Our target is a DUF1877 family protein from Bacteroidota.

Its sequence is: MGQSATLYRISNSTFVQSENPDTDVSFYISSAKSNATFEGSFMGIEYVLSKSLKHLDKELLSEIFNPTKLIGGENVENMPIEEQFELYENGSLIPYLDPFTISKINRLLNEMSEAAIDLNYNSKELNKNGIYPEVWHDDNSADQAFNKRHLSEDFIELKTIISQAHQEQDYILVFVG

Our starting minibinder is: MSPLRERDMRELGISWFYLRQVVRYALERGIDSHYFRYRDRYYHIVRDDGAWYLYLISEDEYRRRTR

Predicted starting complex, target first:
């Protein structure tokens, strides 16, 4: 029982409904073309993949699970953090990736070696650096989580949803919680 | 961005997502120490030696620090 990141791939026609401020979060979720969920693994994927990247590419990678673009975010820079929390909780601020950012991420992920997880996975380093959920280990049995196999499988899932969104010029809504 | 060094964010009553937003907020403003409220709890986040630390604090401490 822990935190997950869920990516929802939505069409442009679905996304433009965000121009209506009354549009409920459930509309986007129910209209999604596909989704992918990263149960407890999202910080681990980000950390491990980032180790092979230069600074600007690390910033681009960080957009996947922590997008800077927000539906409803016109004036968040002027808001106390406590007000922003309330807007996130009631669905008035929704983090997202636009097609342009998705295309850049798609290129980034495709340029990475498929062995990137194998090369950079280190359970002791992950735990020492406090990478959520801090229970990383090296038993790669099929019934175990939080290991190299888990991250390798999730990396494939991530590449798949990013590639699909790139091909169809979709948006991706990102929910972590 | 340096990872937070907390074991179980559910025990602290705040998710990793919200903590990333607080860290982003602090970095954008160039501050190393910030007191904030989330729901019925009060927190202090501190940058020290390249890492961020989260502390659960009392309401009285929060009020004294944020006048």
């Amino acid at each position: 029982m822990g935190q997950s990141a869920t990516l929802y791939r939505i069409s442009n026609s679905t996304f433009v409904q965000s121009e209506n401020p009354d549009t409920d979060v459930s509309f986007y979720i129910s209209s999604a073309k596909s989704n992918a969920t990263f149960e407890g693994s999202f910080m681990g994927i980000e950390y491990v993949l980032s180790k092979s990247l230069k600074h600007l590419d690390k910033e681009l990678l960080s957009e996947i699970f922590n997008p800077t673009k927000l539906i409803g975010g016109e004036n968040v820079e002027n808001m106390p953090i406590e007000e922003q929390f309330e807007l996130y909780e009631n669905g008035s601020l929704i983090p997202y990736l636009d097609p342009f950012t998705i295309s850049k991420i798609n290129r980034l992920l495709n340029e990475m070696s498929e062995a990137a997880i194998d090369l950079n996975y280190n359970s002791k380093e992950l735990n020492k650096n406090g990478i959520y959920p801090e229970v990383w280990h090296d038993d790669n049995s099929a019934d175990q989580a939080f290991n190299k196999r888990h991250l390798s499988e999730d990396f494939i899932e991530l590449k798949t949803i990013i590639s699909q969104a790139h091909q169809e010029q979709d948006y991706i809504l990102v929910f972590v919680g | 961005m340096s990872p937070l060094r907390e074991r179980d964010m559910r025990e602290l009553g705040i998710s990793w997502f919200y903590l990333r937003q607080v860290v982003r907020y602090a970095l954008e403003r160039g501050i190393d120490s910030h007191y904030f409220r989330y729901r019925d709890r009060y927190y202090h986040i501190v940058r020290d030696d390249g890492a961020w630390y989260l502390y659960l604090i009392s309401e009285d401490e929060y009020r004294r620090r944020t006048r």

Every structure and binding change here is computed rather than measured, reflecting a model's assessment of each variant's interface.

We begin with Arg10Phe+Arg20Gln in the binder. Arg10 grazes the target's Met1, while Arg20 lies against its Met43 and Asn66 and forms a salt bridge with its Glu46. Predicted binding under these swaps is improved, making this the current lead. Phe10 settles against target Met1, and Gln20 only brushes Asn66. Better hydrophobic contact may outweigh the lost salt bridge, though neither swap is tested alone.

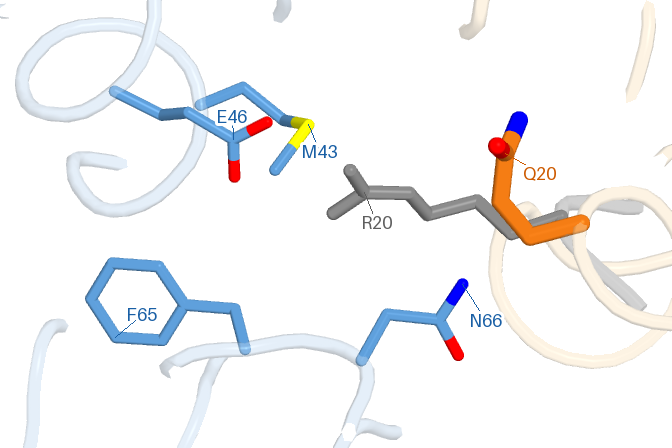
Arg20Gln, with the old side chain gray, the new one orange, and target Met43, Glu46, Phe65 and Asn66 blue. Each close-up shows one of several predicted models, with close polar atoms joined by dashes; the text follows the consensus of the predictions, so the two can differ.

Next is Glu6Ala+Phe10Arg+Tyr18Pro+Val22Ala. On the target, Glu6 skims Gly130, Phe10 meets Met1, Tyr18 covers Phe85, Tyr88 and Glu89, and Val22 touches Phe85. With these swaps, predicted affinity falls sharply. The model cannot place the binder reliably. One suspect is proline, which tends to disrupt helices.

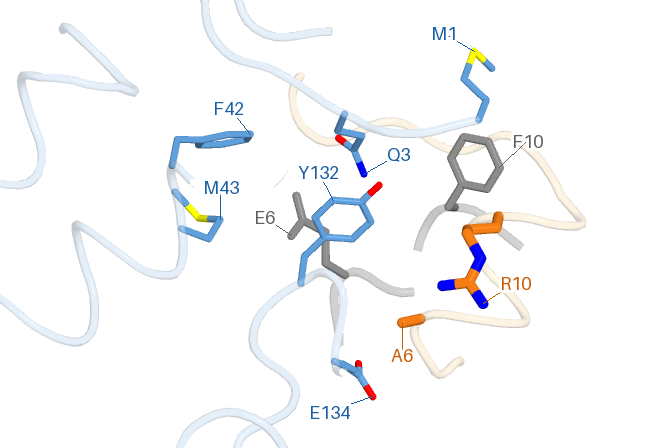
Glu6Ala+Phe10Arg overlaid on the earlier pose, near target Met1, Gln3 and Tyr132.

Now take Met1Gly+Phe17Glu. The binder's Met1 has no lasting contact, while Phe17 rests on the target's Tyr88, Pro95 and Val176. As far as modelled binding goes, the pair is strongly detrimental. No dependable pose emerges, perhaps because a short, negative side chain suits that largely hydrophobic patch poorly.

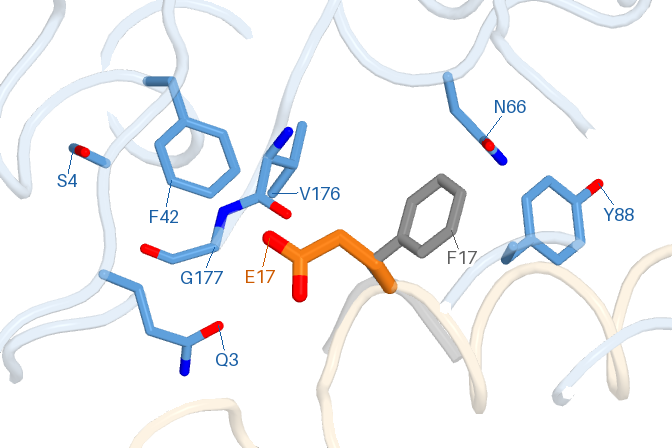
Phe17Glu overlaid on the earlier pose, near target Asn66, Tyr88 and Val176.

Consider Tyr18His+Gln20Leu+Arg24Asn+Phe36Asn. Tyr18 and Phe36 share the target's Phe85, Gln20 brushes its Asn66, and Arg24 hydrogen-bonds to its Asn66 and Pro67. This variant shows greatly reduced predicted binding. Its placement is uncertain, but it plausibly loses both aromatic packing and arginine's long reach.

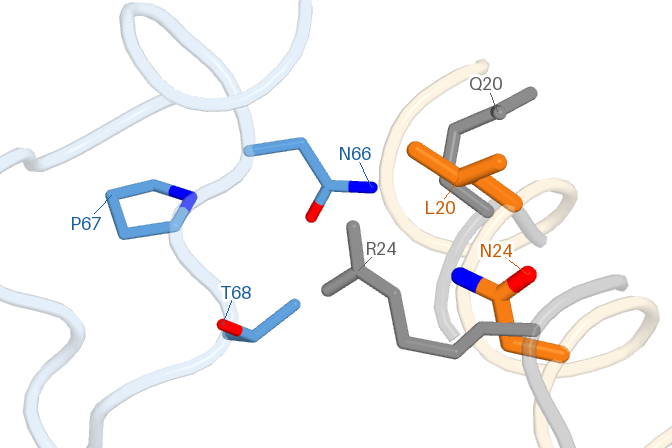
Gln20Leu+Arg24Asn overlaid on the earlier pose, beside target Asn66, Pro67 and Thr68.

Tyr35Arg+Phe36Thr+Tyr38Met+Arg39Phe changes the first strand and adjoining loop. Tyr35 grazes target Glu82, Phe36 and Tyr38 contact target Phe85, and Tyr38 and Arg39 bond with target Glu89. Predicted binding is severely impaired. There is no trustworthy pose, but the swaps remove rings around Phe85 and the groups bonding to Glu89, a likely cost.

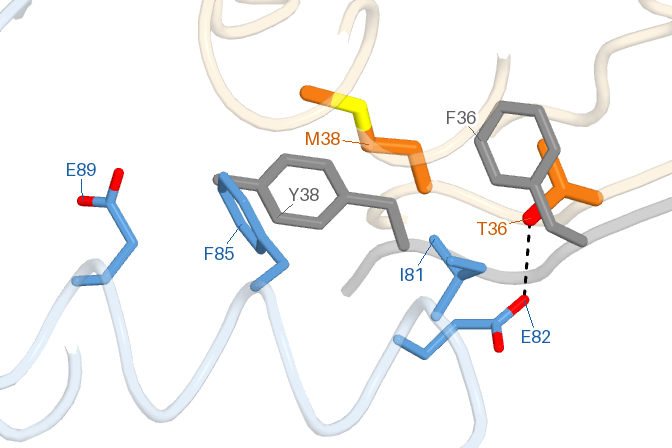
Phe36Thr+Tyr38Met beside target Ile81, Glu82, Phe85 and Glu89.

We turn to Arg5Leu+Glu6Lys+Phe36Tyr+Arg37Leu. Arg5 and Glu6 skim the target's Gly130, Phe36 meets its Phe85, and the Arg37 backbone hydrogen-bonds to its Glu82. Expected affinity drops steeply. Without a reliable pose, the contacts cannot tell us why.

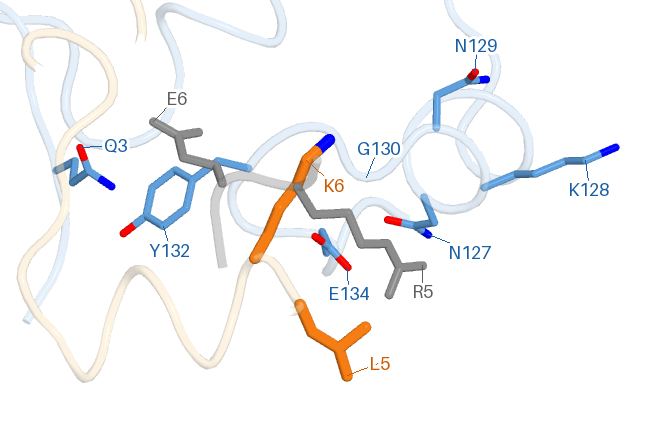
Arg5Leu+Glu6Lys overlaid on the earlier pose, near target Gly130, Tyr132 and Glu134.

Glu6Phe+Phe10Arg+Gln20Arg+Ser33Asp restores two original arginines. Beforehand, Phe10 lies on target Met1, Glu6 and Gln20 graze target Gly130 and Asn66 respectively, and Ser33 has no steady partner. For predicted binding, this set is highly detrimental. Arg20 regains its salt bridge to target Glu46, but the binder shifts position, so no single swap can be blamed.

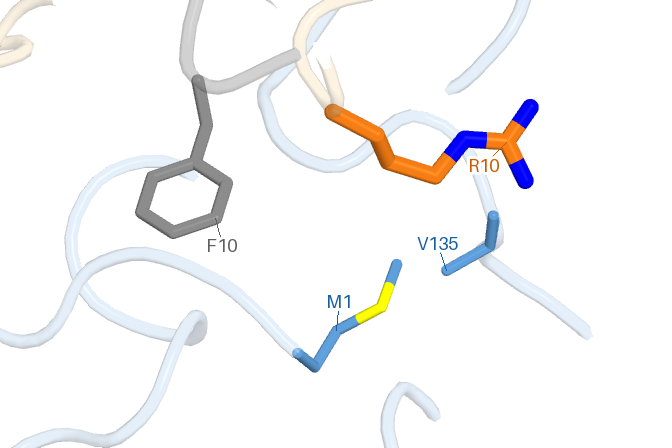
Phe10Arg near target Met1 and Val135, with the old binder superimposed on the new pose.

Val22Ala+Glu28Arg falls within the second helix. Val22 leans on the target's Phe85, and Glu28 makes no regular contact. The variant shows improved predicted binding and becomes the current lead. Arg28 reaches target Glu77, Ala22 only brushes target Ile81 and Phe85, and binder Phe36 gains contact with Ile81. A smaller side chain may let the surfaces settle together, and a positive charge may suit the nearby glutamate.

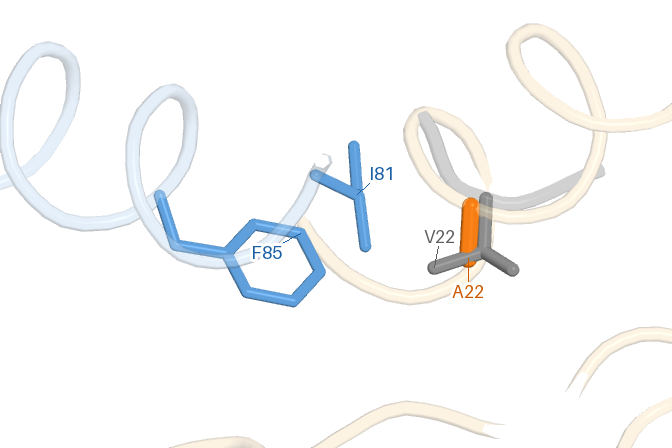
Val22Ala beside target Ile81 and Phe85.

Next comes Glu6Ser+Arg29His+His34Asn+Arg67Gln. Glu6 now rests on the target's Tyr132, Arg29 skims its Glu77 to Met79 loop, His34 grazes its Ile81, and Arg67 has no steady partner. Modelled binding is greatly impaired. Ser6 adds a hydrogen bond to target Glu134, but binder Trp16, Phe17 and Gln21 each lose an interaction. Loosening the second helix probably costs more than is gained.

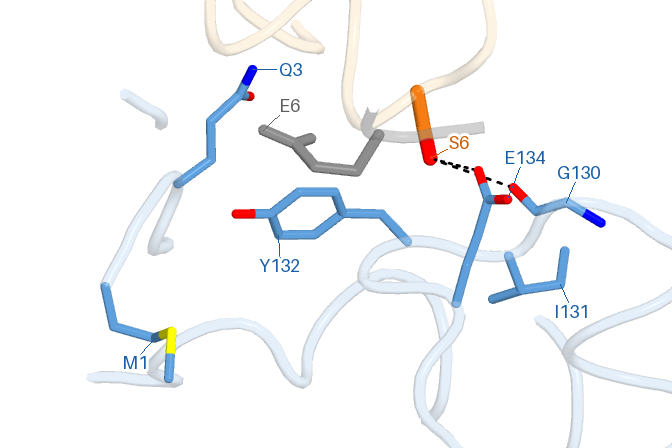
Glu6Ser near target Gly130, Tyr132 and Glu134.

What about Glu6Leu+Met9Ile? Glu6 sits against target Tyr132, while Met9 has no consistent contact. Predicted affinity falls a long way. Leu6 meets target Met43 instead, and the second helix again loses interactions with target Phe65, Val176 and Asn66. Changes in the first helix may thus unsettle its neighbour.

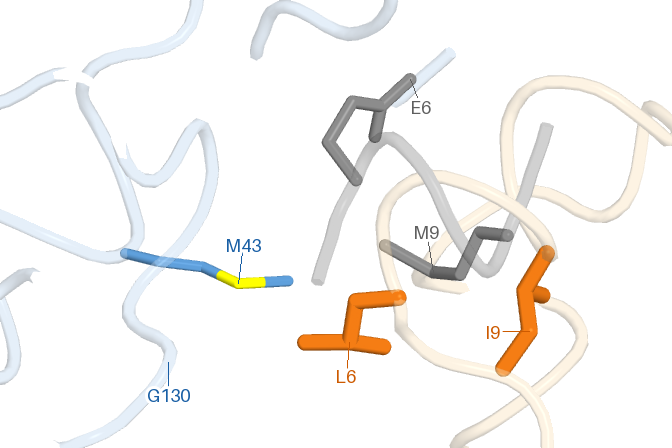
Glu6Leu+Met9Ile near target Met43 and Gly130, with the old binder superimposed on the new pose.

Now we have Phe17Arg+Tyr18Ile+Gln21Met+Leu27Glu. Phe17, Tyr18 and Gln21 all touch the target's Tyr88, with Gln21 hydrogen-bonding to it and to Asn66; Leu27 has no steady partner. As far as predicted binding goes, the combination is beneficial, and it becomes the current lead.

Arg17 still lies along the target's Tyr88 and Pro95, and hydrogen-bonds to its Asn66 and the Pro67 backbone. Ile18 keeps the tyrosine's partners, and Met21 nestles against target Gln84, Phe85 and Tyr88. Arginine seems to take over the polar role while methionine adds packing, though the credit belongs to the whole set.

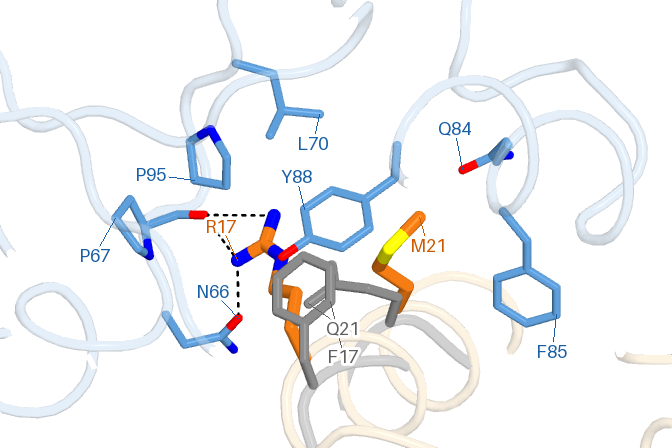
Phe17Arg+Gln21Met among target Asn66, Pro67, Gln84, Phe85, Tyr88 and Pro95.

Glu6Leu+Met9Ile returns on this background, where Glu6 both touches target Tyr132 and hydrogen-bonds to its backbone, and Met9 remains unengaged. The variant shows reduced predicted binding. Ile9 picks up Tyr132, but binder Arg5 loses its salt bridge to target Glu134, and Trp16 leaves target Phe65 and Asn66. Leucine's side chain cannot hydrogen-bond, which may contribute.

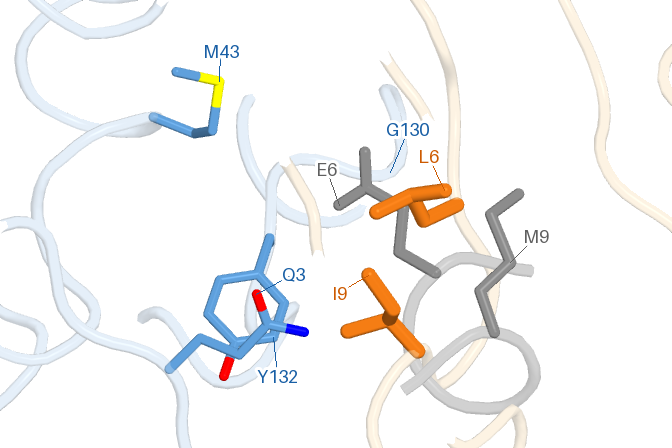
Glu6Leu+Met9Ile near target Gln3, Met43, Gly130 and Tyr132.

Take Ile14Val+Trp16Tyr. Ile14 has no stable contact; Trp16 bonds through its backbone to the target's Gln3 and lies against its Phe42, Met43, Phe65, Asn66 and Val176. Predicted binding is about preserved, and the current lead stays. Tyr16 keeps all those partners except Phe65, suggesting that another large aromatic can serve.

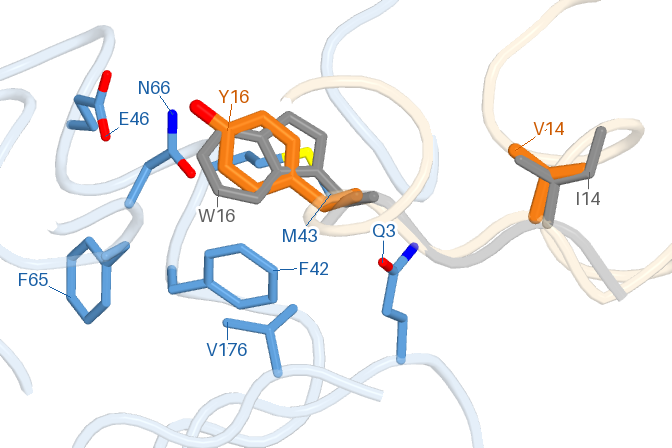
Ile14Val+Trp16Tyr near target Gln3, Phe42, Met43 and Phe65.

Glu11Arg+Trp16Tyr replaces the same tryptophan along with Glu11, which has no steady target contact. Here computed affinity falls. Tyr16 makes the contacts we just saw, but binder Phe10 loses target Gly2, and Phe36 loses target Ile81. The comparison points tentatively to an indirect effect of the charge reversal.

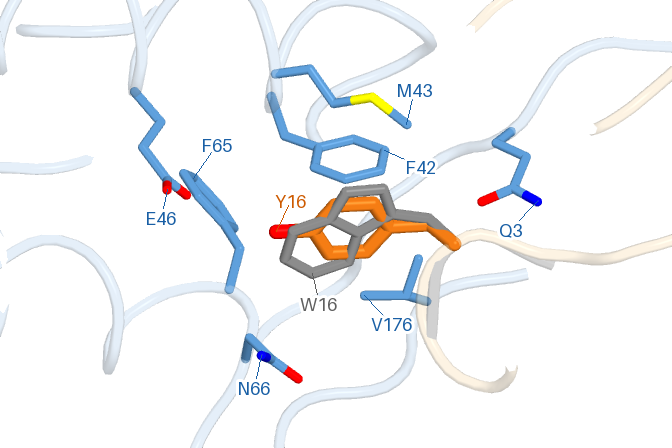
Trp16Tyr beside target Phe42, Phe65, Asn66 and Val176.

Then there is Met21Ala+Arg28Leu. Met21 contacts the target's Gln84, Phe85 and Tyr88, while Arg28 just reaches its Glu77. For modelled binding, the pair is strongly detrimental. Leu28 still grazes Glu77, but Ala21 retains only Tyr88, and binder Arg17 loses its bond to target Pro67. Alanine probably leaves too much space unfilled.

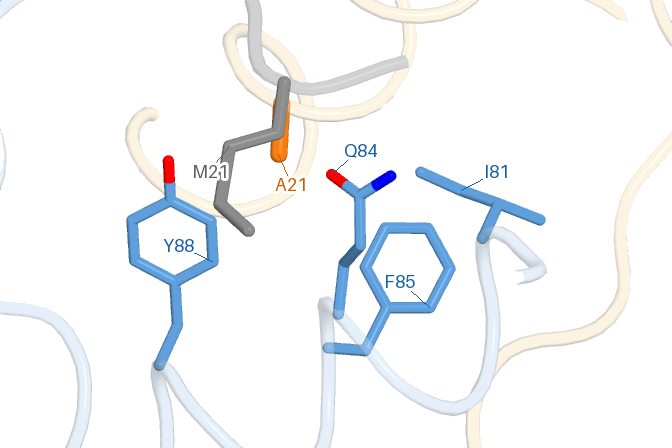
Met21Ala beside target Ile81, Gln84, Phe85 and Tyr88.

In Phe10His+Arg28Lys, the outgoing phenylalanine lies on target Gly2 and Gln3, and the arginine brushes target Glu77. This variant shows weaker predicted binding. Lys28 forms a salt bridge with Glu77, but His10 finds no lasting partner, and binder Arg17, Ile18 and Tyr25 shed interactions. The new charge pair apparently cannot compensate.

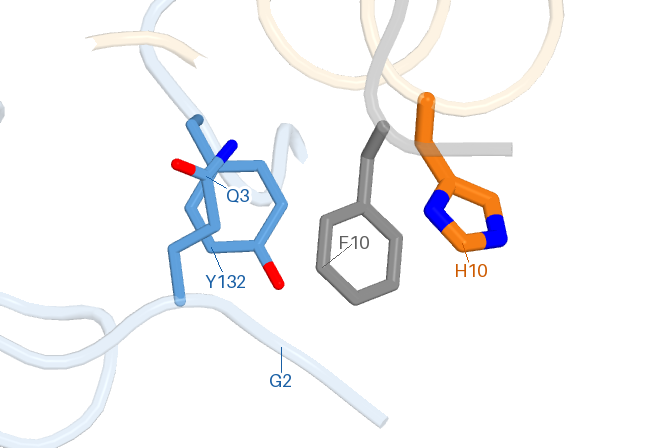
Phe10His near target Gly2, Gln3 and Tyr132.

Consider Glu6Leu+Trp16Phe+Arg24Met+Arg29Lys. Trp16 occupies the patch around target Phe42. The other three hydrogen-bond to the target's backbone: Glu6 at Tyr132, Arg24 at Asn66 and Pro67, and Arg29 at Glu77. Predicted binding is severely impaired. Met24 and Lys29 disengage, Leu6 makes a backbone bond to target Gly130, and Phe16 loses target Phe65, Asn66 and Val176. Lost polar anchors and a smaller ring may both matter.

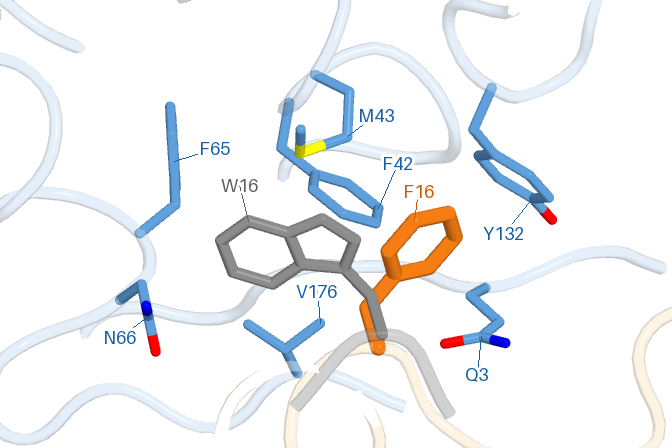
Trp16Phe among target Gln3, Phe42, Met43, Phe65 and Tyr132.

The best design therefore carries Arg10Phe+Arg20Gln, Val22Ala+Glu28Arg and Phe17Arg+Tyr18Ile+Gln21Met+Leu27Glu. Its interface is modelled with confidence, and its predicted binding is far better than at the start.

Its sequence is: MSPLRERDMFELGISWRILQMAVRYAERRGIDSHYFRYRDRYYHIVRDDGAWYLYLISEDEYRRRTR

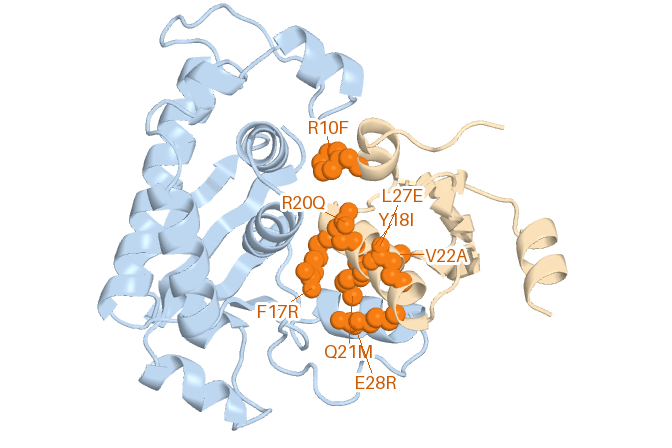
The whole final complex, with the target pale blue, the binder pale orange, and side chains that differ from the start as orange spheres.

So what does this target want? The predictions favor a second helix that combines packing with hydrogen bonds. That means a large aromatic at binder position 16 for the target's Phe42 and Met43, and substantial hydrophobic side chains at 18 and 21 for its Phe85 and Tyr88, with room for alanine at 22. Arginines at 17 and 24 reach the target's Asn66 and Pro67, Tyr25 covers its Pro80 and Ile81, and Arg29 bonds to its Glu77 backbone.

On one flank, the predictions favor binder Phe36 and Tyr38 against target Phe85, with Tyr38 and Arg39 engaging target Glu89. On the other, they favor Phe10 at the target's amino terminus, Glu6 at its Tyr132 and Arg5 at its Glu134.

Because the swaps come in groups, the cautions are inferences: avoid glutamate at binder position 17, proline at 18, alanine at 21, and replacing Glu6, Arg24 or Phe36. In these predictions, an extra salt bridge is no guarantee of improvement when the surrounding fit is disturbed.